Q: The target is the ribonuclease P protein component from the Patescibacteria group.

Target sequence: MIPKDKRLISKKDFSRVFSKGRIFHGRGLSAKICRNSLEFSRFGLVISTKVSKKAVLRNKARRRLRSIVGRLLPSIKGNQDVAILARKEVLDMTFEQIETSTIHLLEKVGLLKSGDQP

Starting binder, a minibinder: NPELENTIRSMNFNFDILAEQEDPKIKKEVKRLRKKAEKALKKYGPDDPRLLKALKEVLQKLINIIYDLNGIGQ

In silico complex, binder last:
Amino acid sequence: MIPKDKRLISKKDFSRVFSKGRIFHGRGLSAKICRNSLEFSRFGLVISTKVSKKAVLRNKARRRLRSIVGRLLPSIKGNQDVAILARKEVLDMTFEQIETSTIHLLEKVGLLKSGDQP
Amino acid sequence: NPELENTIRSMNFNFDILAEQEDPKIKKEVKRLRKKAEKALKKYGPDDPRLLKALKEVLQKLINIIYDLNGIGQ
């Protein structure tokens, strides 16, 4: 579960990410990212209509992504607003494969903590 | 023009997100927005500020649709 204060909620901030954000691609996922002025990062989860016409399957994909991002939050640097888009390929991926793809995507963006050294 | 290229790339990304939408009102609006973008691309050269302005308007309307469909504000 992603805490509410770490969710990308406002239309203004979402629009900024989707209009100006840099685009990164990974297996089954894409990300758009913009720097924010907060000490923490915020996440918005977008499920493409191409994933499935069935709401049950889209909601499953959303719950899996929400769980994965929530578990990764301690390892995620601040100062970024991130929109993660799930593509249709996620339906053919295991939870572990989606988690690995999310980790690789966040690494590519430079958002994972490398260490706490002063 | 990097700003134009980024706007086009973002616009196409958002069109792709909405490509298979079945809601008739949304399908009609996406079709209208696609035509507006195509008309602007045919009418204006790449350095004409009216092109960038038109494409940014299309992009913002696409983003608003995606925002609403995914319940982001909930």
């Amino acid at each position: 579960m992603i805490p509410k204060d770490k969710r990308l909620i406002s239309k203004k901030d979402f629009s900024r990410v989707f209009s100006k954000g840099r685009i990164f691609h990974g297996r089954g996922l894409s990300a758009k990212i913009c720097r924010n002025s907060l000490e923490f990062s915020r996440f918005g989860l977008v499920i493409s209509t191409k994933v499935s016409k069935k709401a049950v399957l889209r909601n499953k994909a959303r719950r899996r992504l929400r769980s994965i991002v929530g578990r990764l939050l301690p390892s995620i640097k601040g100062n970024q607003d991130v929109a993660i888009l799930a593509r249709k390929e996620v339906l053919d991926m295991t939870f572990e494969q989606i988690e690995t793809s999310t980790i690789h995507l966040l690494e590519k963006v430079g958002l994972l903590k490398s260490g706490d050294q002063p | 023009n990097p700003e134009l290229e980024n706007t086009i790339r973002s616009m196409n990304f958002n069109f792709d997100i909405l490509a298979e939408q079945e809601d008739p009102k949304i399908k009609k609006e996406v079709k209208r927005l696609r035509k507006k973008a195509e008309k602007a691309l045919k009418k204006y050269g790449p350095d004409d500020p009216r092109l960038l302005k038109a494409l940014k308007e299309v992009l913002q309307k696409l983003i608003n649709i995606i925002y609403d469909l995914n319940g982001i504000g909930q």

A: Nothing here has been measured; the structures and all effects on binding are a model's predictions.

Q: Is E20→D in the binder a gain, a loss or neutral for binding?

A: Neutral, by prediction. E20, in the loop after the binder's first helix, rests against target K50. The shorter aspartate keeps the charge but only grazes T49 and K50, so that packing seems to count for little. The starting design remains the template, the best so far, on which each edit is made.

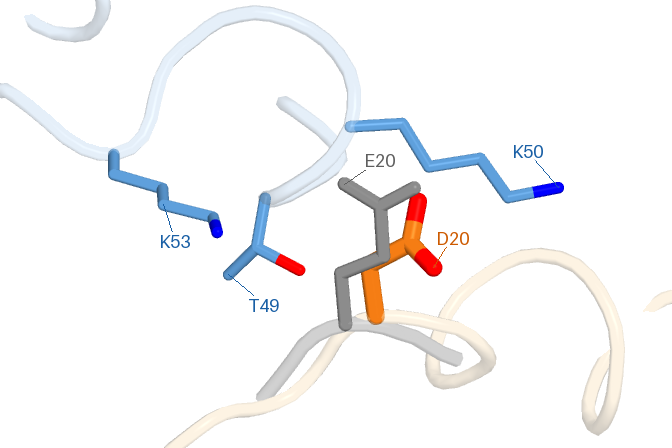
E20→D beside target T49, K50 and K53, with the old side chain in gray, the new one in orange and target residues in blue. The close-ups each come from a single predicted structure, whose polar contacts are dashed; only those that persist from model to model count as bonds in the text.

Q: How does P2→A change affinity for the target?

A: The model leaves it about unchanged. At the start of the first helix, neither proline nor alanine makes lasting contact with the target.

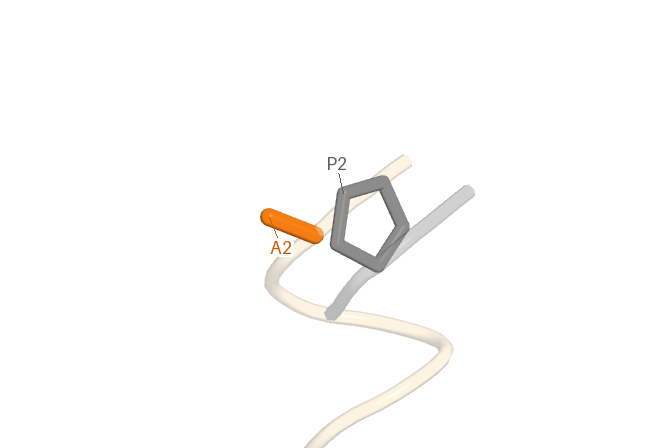
P2→A, with no target residue near enough to be drawn.

Q: How does the N6→Q design compare with the template?

A: Its predicted affinity matches closely. N6, in the first helix, has no stable partner. The longer glutamine reaches a hydrogen bond with the backbone of target K20, and binder I66 picks up target V46, but neither brings a clear benefit. The edit is dropped.

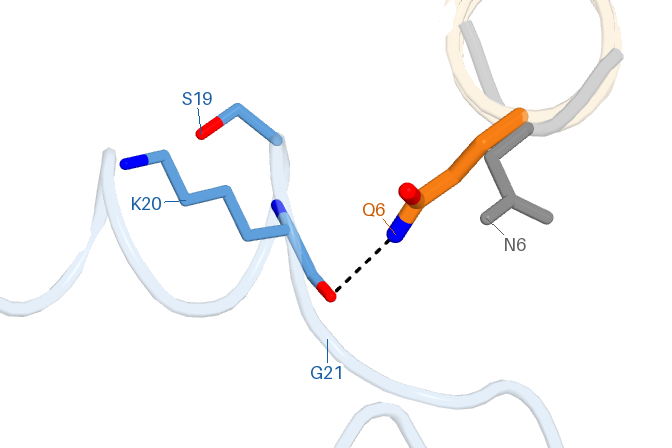
N6→Q near target S19, K20 and G21.

Q: Is binding lost with I66→V?

A: No, it is predicted to be preserved. In the third helix, valine lies against target F14 as isoleucine does, so a slightly smaller hydrophobic group seems sufficient. Elsewhere, binder N6 bonds to the backbone of target S19, and binder F13 leaves target S30. The template keeps isoleucine.

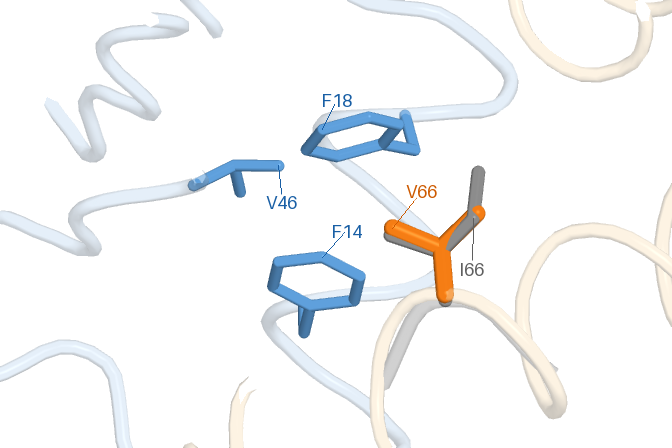
I66→V with target F14, F18 and V46.

Q: With G73→E, does the binder hold on as well as before?

A: Yes, just as well in the model. G73, in the binder's tail, only brushes target I9, whereas glutamate lies against target R62 and forms a salt bridge with it. The charges suit each other, but perhaps an exposed pair on a mobile tail gains little over contact with water. Glycine stays.

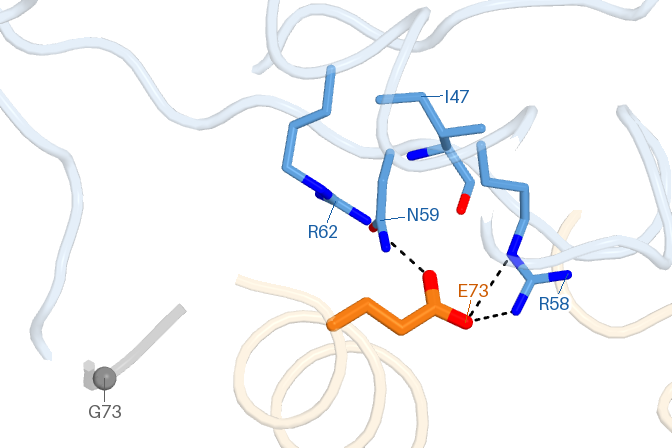
G73→E near target I47, R58, N59 and R62, with the old binder laid onto the new pose.

Q: Gain, loss or neutral for N70→S?

A: Predicted neutral. N70, in the third helix, touches target V46 and hydrogen-bonds to the backbone of target I47. The shorter serine keeps the first contact and loses the second, while binder I72 settles against target G44. The bond appears dispensable, though the edit earns no place in the template.

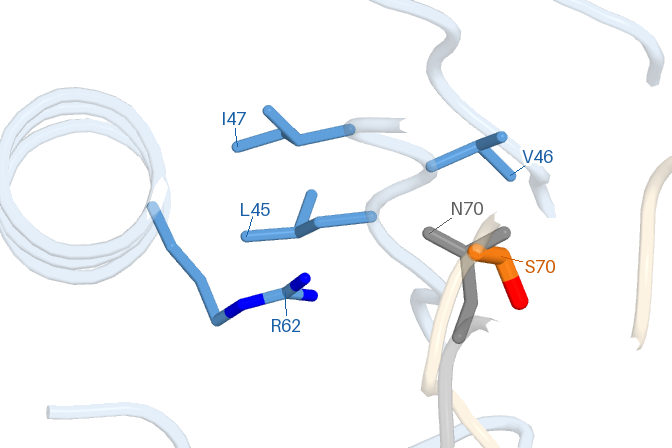
N70→S beside target L45, V46, I47 and R62.

Q: What does D68→E do to affinity?

A: Probably little, according to the prediction. Either acid at this third-helix position only skims target K11, so the extra length yields no salt bridge. Binder I17 gains a backbone hydrogen bond to target S48, and binder I66 meets target V46, without changing the outcome.

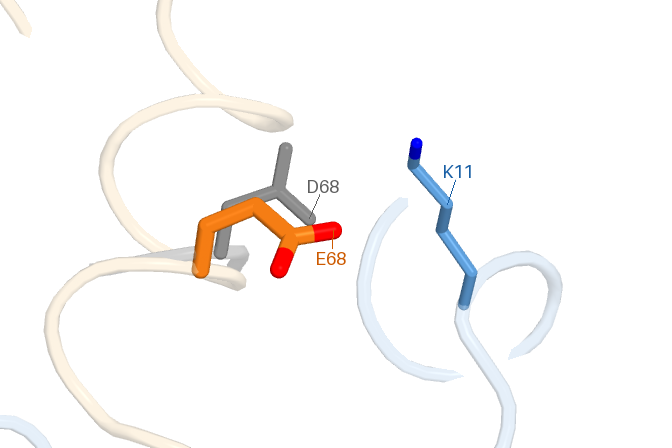
D68→E beside target K11.

Q: How does the Y67→A design measure up to the template?

A: It falls short in predicted binding. From the third helix, Y67 lays its ring against target S10, K11 and F14 and hydrogen-bonds to the backbone of target I9 and K11. Alanine has neither the ring nor the hydroxyl, and the model can no longer place the binder with confidence. That suggests the tyrosine is an anchor, without showing which of its parts matters more. It stays.

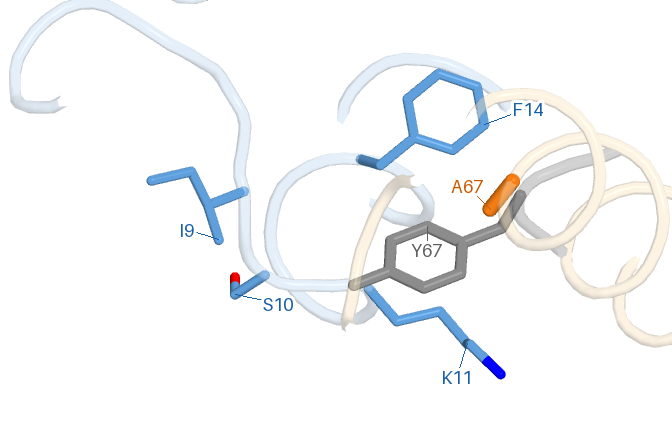
Y67→A with target I9, S10, K11 and F14.

Q: Does K56→E cost any binding?

A: No, the model has it preserved. Neither charge at this third-helix position finds a steady partner on the target. Farther off, binder I17 and A19 gain backbone hydrogen bonds with target T49, binder I66 meets target V46, and binder E20 comes off target K50. With no net advantage, the template is unchanged.

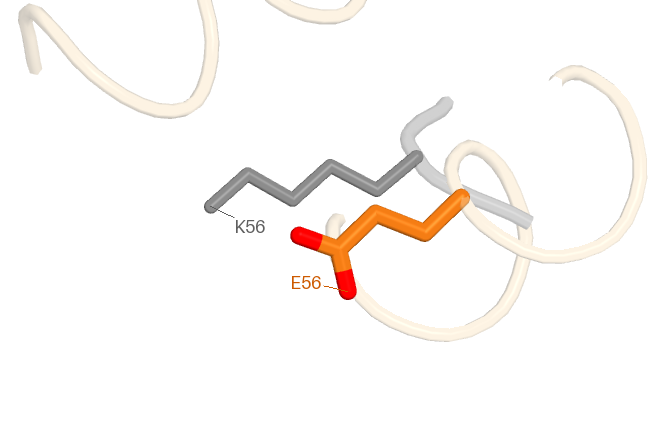
K56→E, with no target residue within drawing distance.

Q: Does the E22→Q design grip the target as well as the template?

A: Yes, it is expected to do about as well. In the loop after the first helix, glutamate and glutamine both lean on target K53, so the negative charge seems unnecessary even beside a lysine. The edit is not kept.

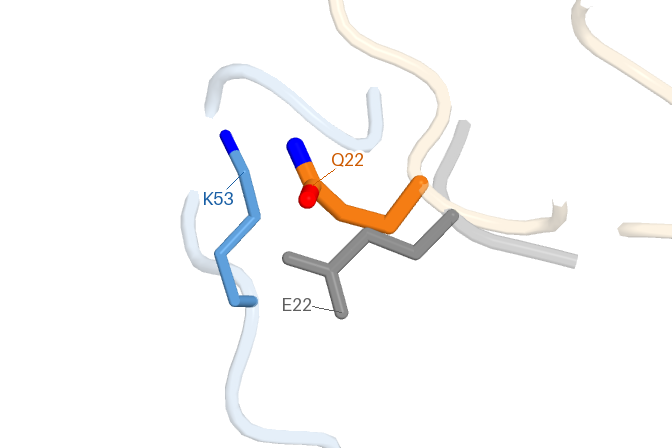
E22→Q beside target K53.

Q: Would you label Q21→A a gain, a loss or neutral?

A: A large predicted gain. Q21, in the same loop, hardly reaches target T49, but A21 makes a backbone hydrogen bond to it. Binder A19 does too, and binder I17 pairs backbone to backbone with T49 and packs against target V46. Meanwhile binder R9 leaves target I23, and binder F13 leaves target S30.

A plausible reading is that the small side chain lets this stretch of main chain settle against T49. Some of the same bonds appear with K56→E to no benefit, so they are unlikely to be the whole explanation. This design becomes the template.

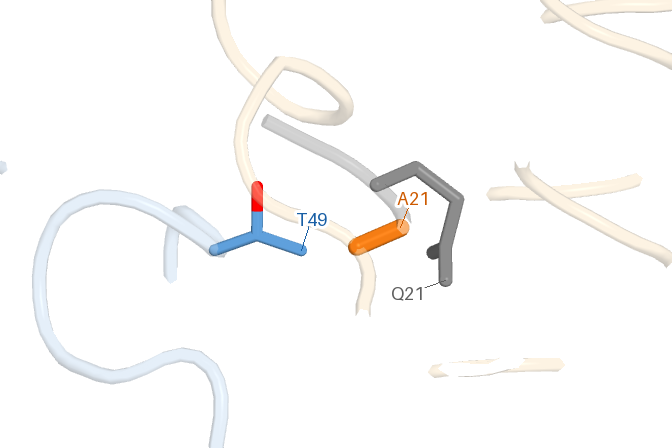
Q21→A beside target T49.

Q: How does L18→Y affect affinity?

A: It is predicted to lower it sharply. Leucine and tyrosine, near the end of the first helix, both have only glancing contact with target T49, so the change shows up among their neighbors. Binder A19 and E20 lose their backbone hydrogen bonds to T49, and binder I17 loses target V46. New contacts from binder A19 to target K50 and binder N64 to target K11 do not compensate. The bulky ring may dislodge the segment that fits around T49. Leucine stays.

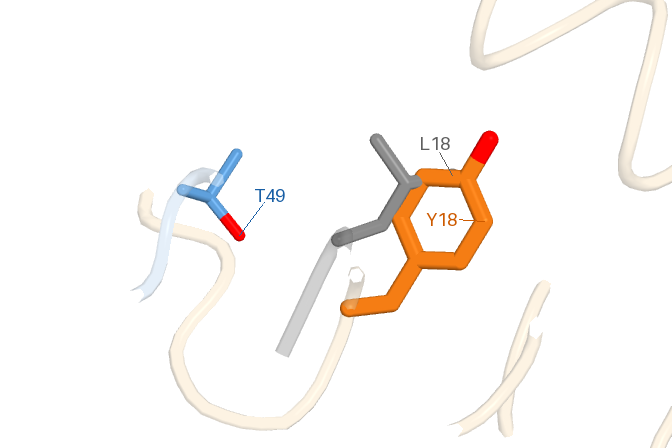
L18→Y beside target T49.

Q: Where does the N14→A design stand against the template?

A: It outperforms it in predicted binding. Binder position 14, in the first helix, sits against target F18 with either residue. Alanine favors a helix more than asparagine does, and it puts a methyl group next to the aromatic ring in place of a polar amide; either could help. Binder N6 also gains a hydrogen bond to the backbone of target S19. The template now carries both A14 and A21.

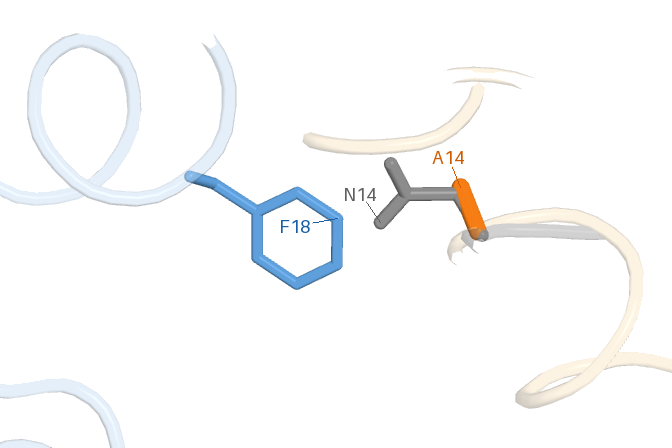
N14→A against target F18.

Q: Is binding lost with F13→Y?

A: No, it is preserved in the prediction. Binder F13, in the first helix, nestles among target F18, I23, S30, K32 and L85. Tyrosine keeps all of these but S30, and its hydroxyl gains no hydrogen bond. The shared ring seems to do the work, and phenylalanine stays.

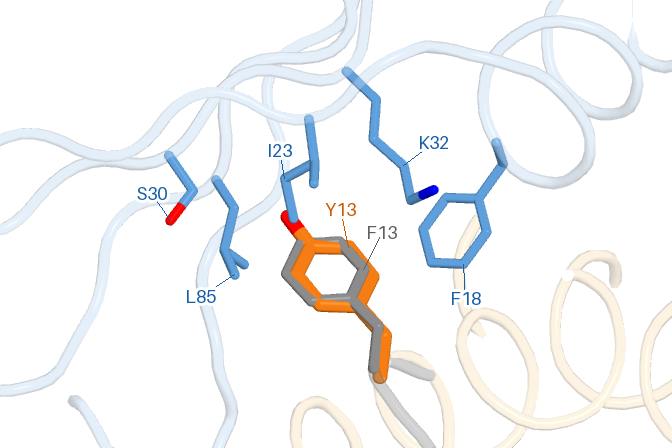
F13→Y among target F18, I23, S30, K32 and L85.

Q: Does the binder hold on as well with Q74→S?

A: Yes, equally well by the model's estimate. This is the binder's last residue, and both glutamine and serine make only fleeting contact with target R7. The template is unchanged.

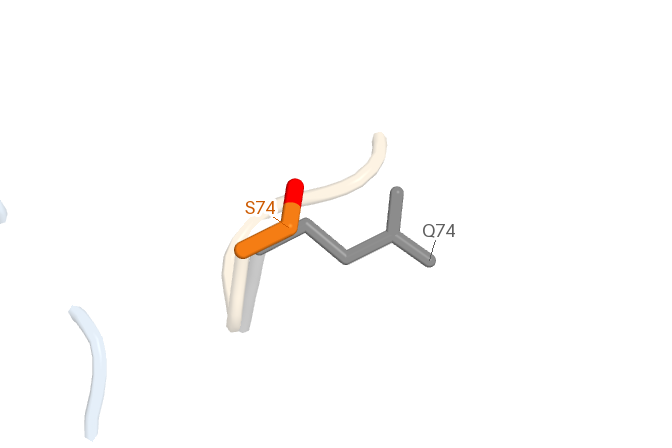
Q74→S, with no target residue close enough to show.

Q: Is A14→Y a gain, a loss or neutral?

A: A predicted loss. Where alanine simply touches target F18, tyrosine packs against F18 and K32 and hydrogen-bonds to both, to F18 through its backbone. But binder F13 loses those same target residues, and binder I17 loses F18. The large ring apparently makes its contacts at its neighbors' expense. Alanine, ahead of both asparagine and tyrosine here, is kept.

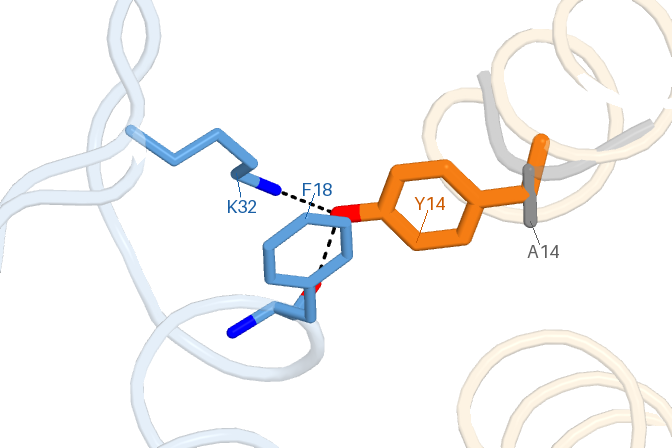
A14→Y with target F18 and K32.

Q: How does N6→S change affinity?

A: It is expected to stay about level. In this template N6 hydrogen-bonds to the backbone of target S19, which the shorter serine scarcely reaches. Together with the glutamine result, this suggests that hydrogen bonds from this position add little, and that the one arriving with N14→A is not the source of that gain. N6 stays.

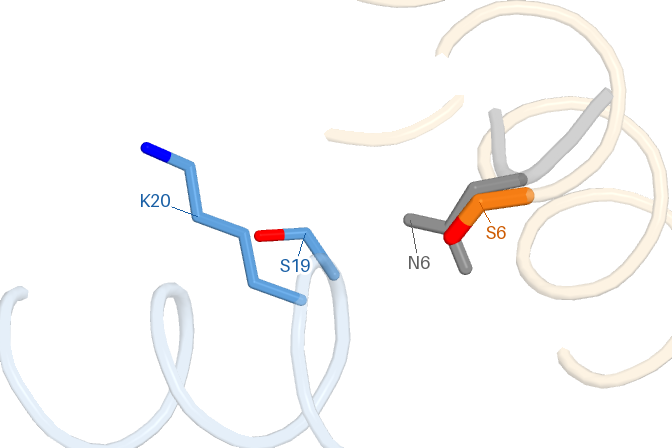
N6→S near target S19 and K20.

Q: How does the P24→E design compare with the template?

A: The two are closely matched in predicted affinity. Position 24 lies in the second helix, and neither residue there has a steady hold on the target. The edit is left out.

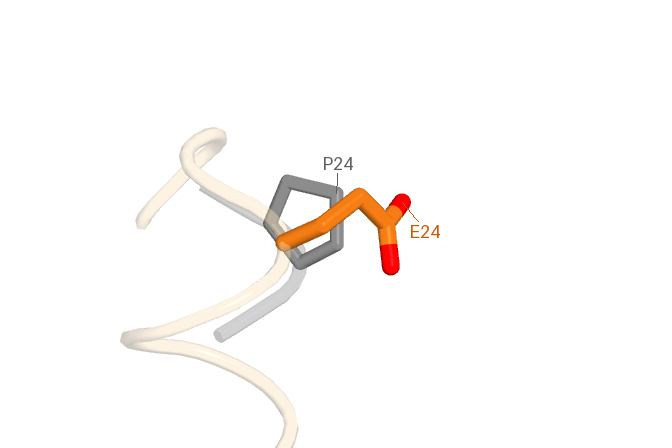
P24→E, with no target residue near enough to appear.

Q: Does I63→Q give up any binding?

A: Yes, predicted binding declines. I63, in the third helix, fits against target F14, S15, F18 and S19. Glutamine hydrogen-bonds to the side chain and backbone of S15 and still touches F18, but gives up F14 and S19. Even with a new salt bridge from binder D68 to target K11, polar contacts seem a poor trade for hydrophobic cover over these rings. Isoleucine stays.

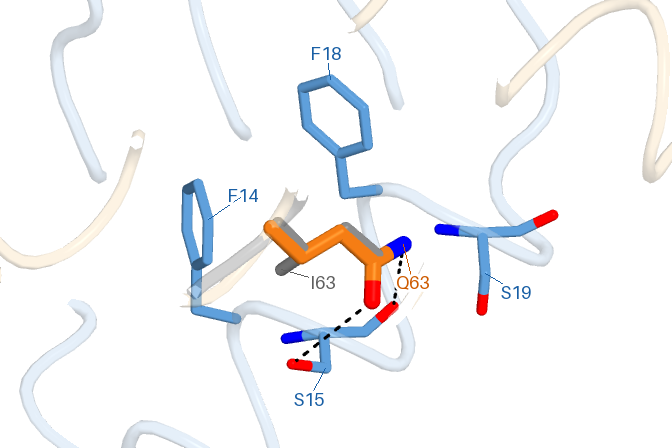
I63→Q with target F14, S15, F18 and S19.

Q: Which design is best overall?

A: The one carrying Q21→A and N14→A. It is predicted to bind far better than the start, and its interface is modelled with confidence.

Final sequence: NPELENTIRSMNFAFDILAEAEDPKIKKEVKRLRKKAEKALKKYGPDDPRLLKALKEVLQKLINIIYDLNGIGQ

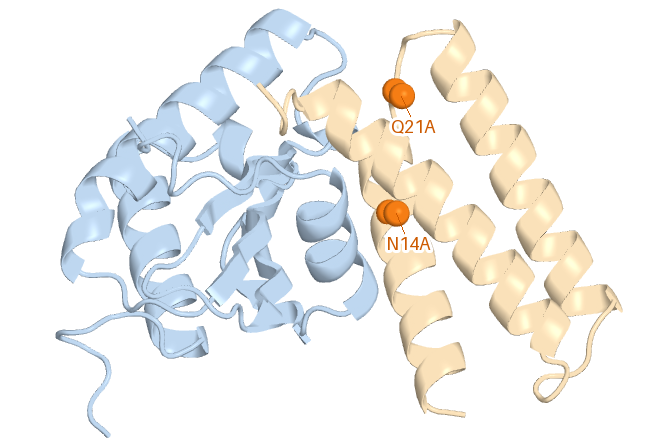
The whole final complex, with the target in pale blue, the binder in pale orange and the side chains that differ from the start as orange spheres.

Q: What does this target want from a binder?

A: The predictions favor hydrophobic cover over target F14 and F18 and the nearby strand residues I23, V46 and L85. The binder supplies it with an aromatic ring at 13, aliphatic side chains at 17, 63 and 66, and a tyrosine at 67 that also bonds to the target's backbone. They favor alanine at binder positions 14 and 21, the first against target F18 and the second in a stretch whose main chain hydrogen-bonds to target T49.

They disfavor tyrosine's bulk at binder positions 14 and 18, polar glutamine at 63 and trimming Y67 to alanine. Changing charges or hydrogen bonds around the rim, as at binder positions 6, 22 and 73, makes little predicted difference.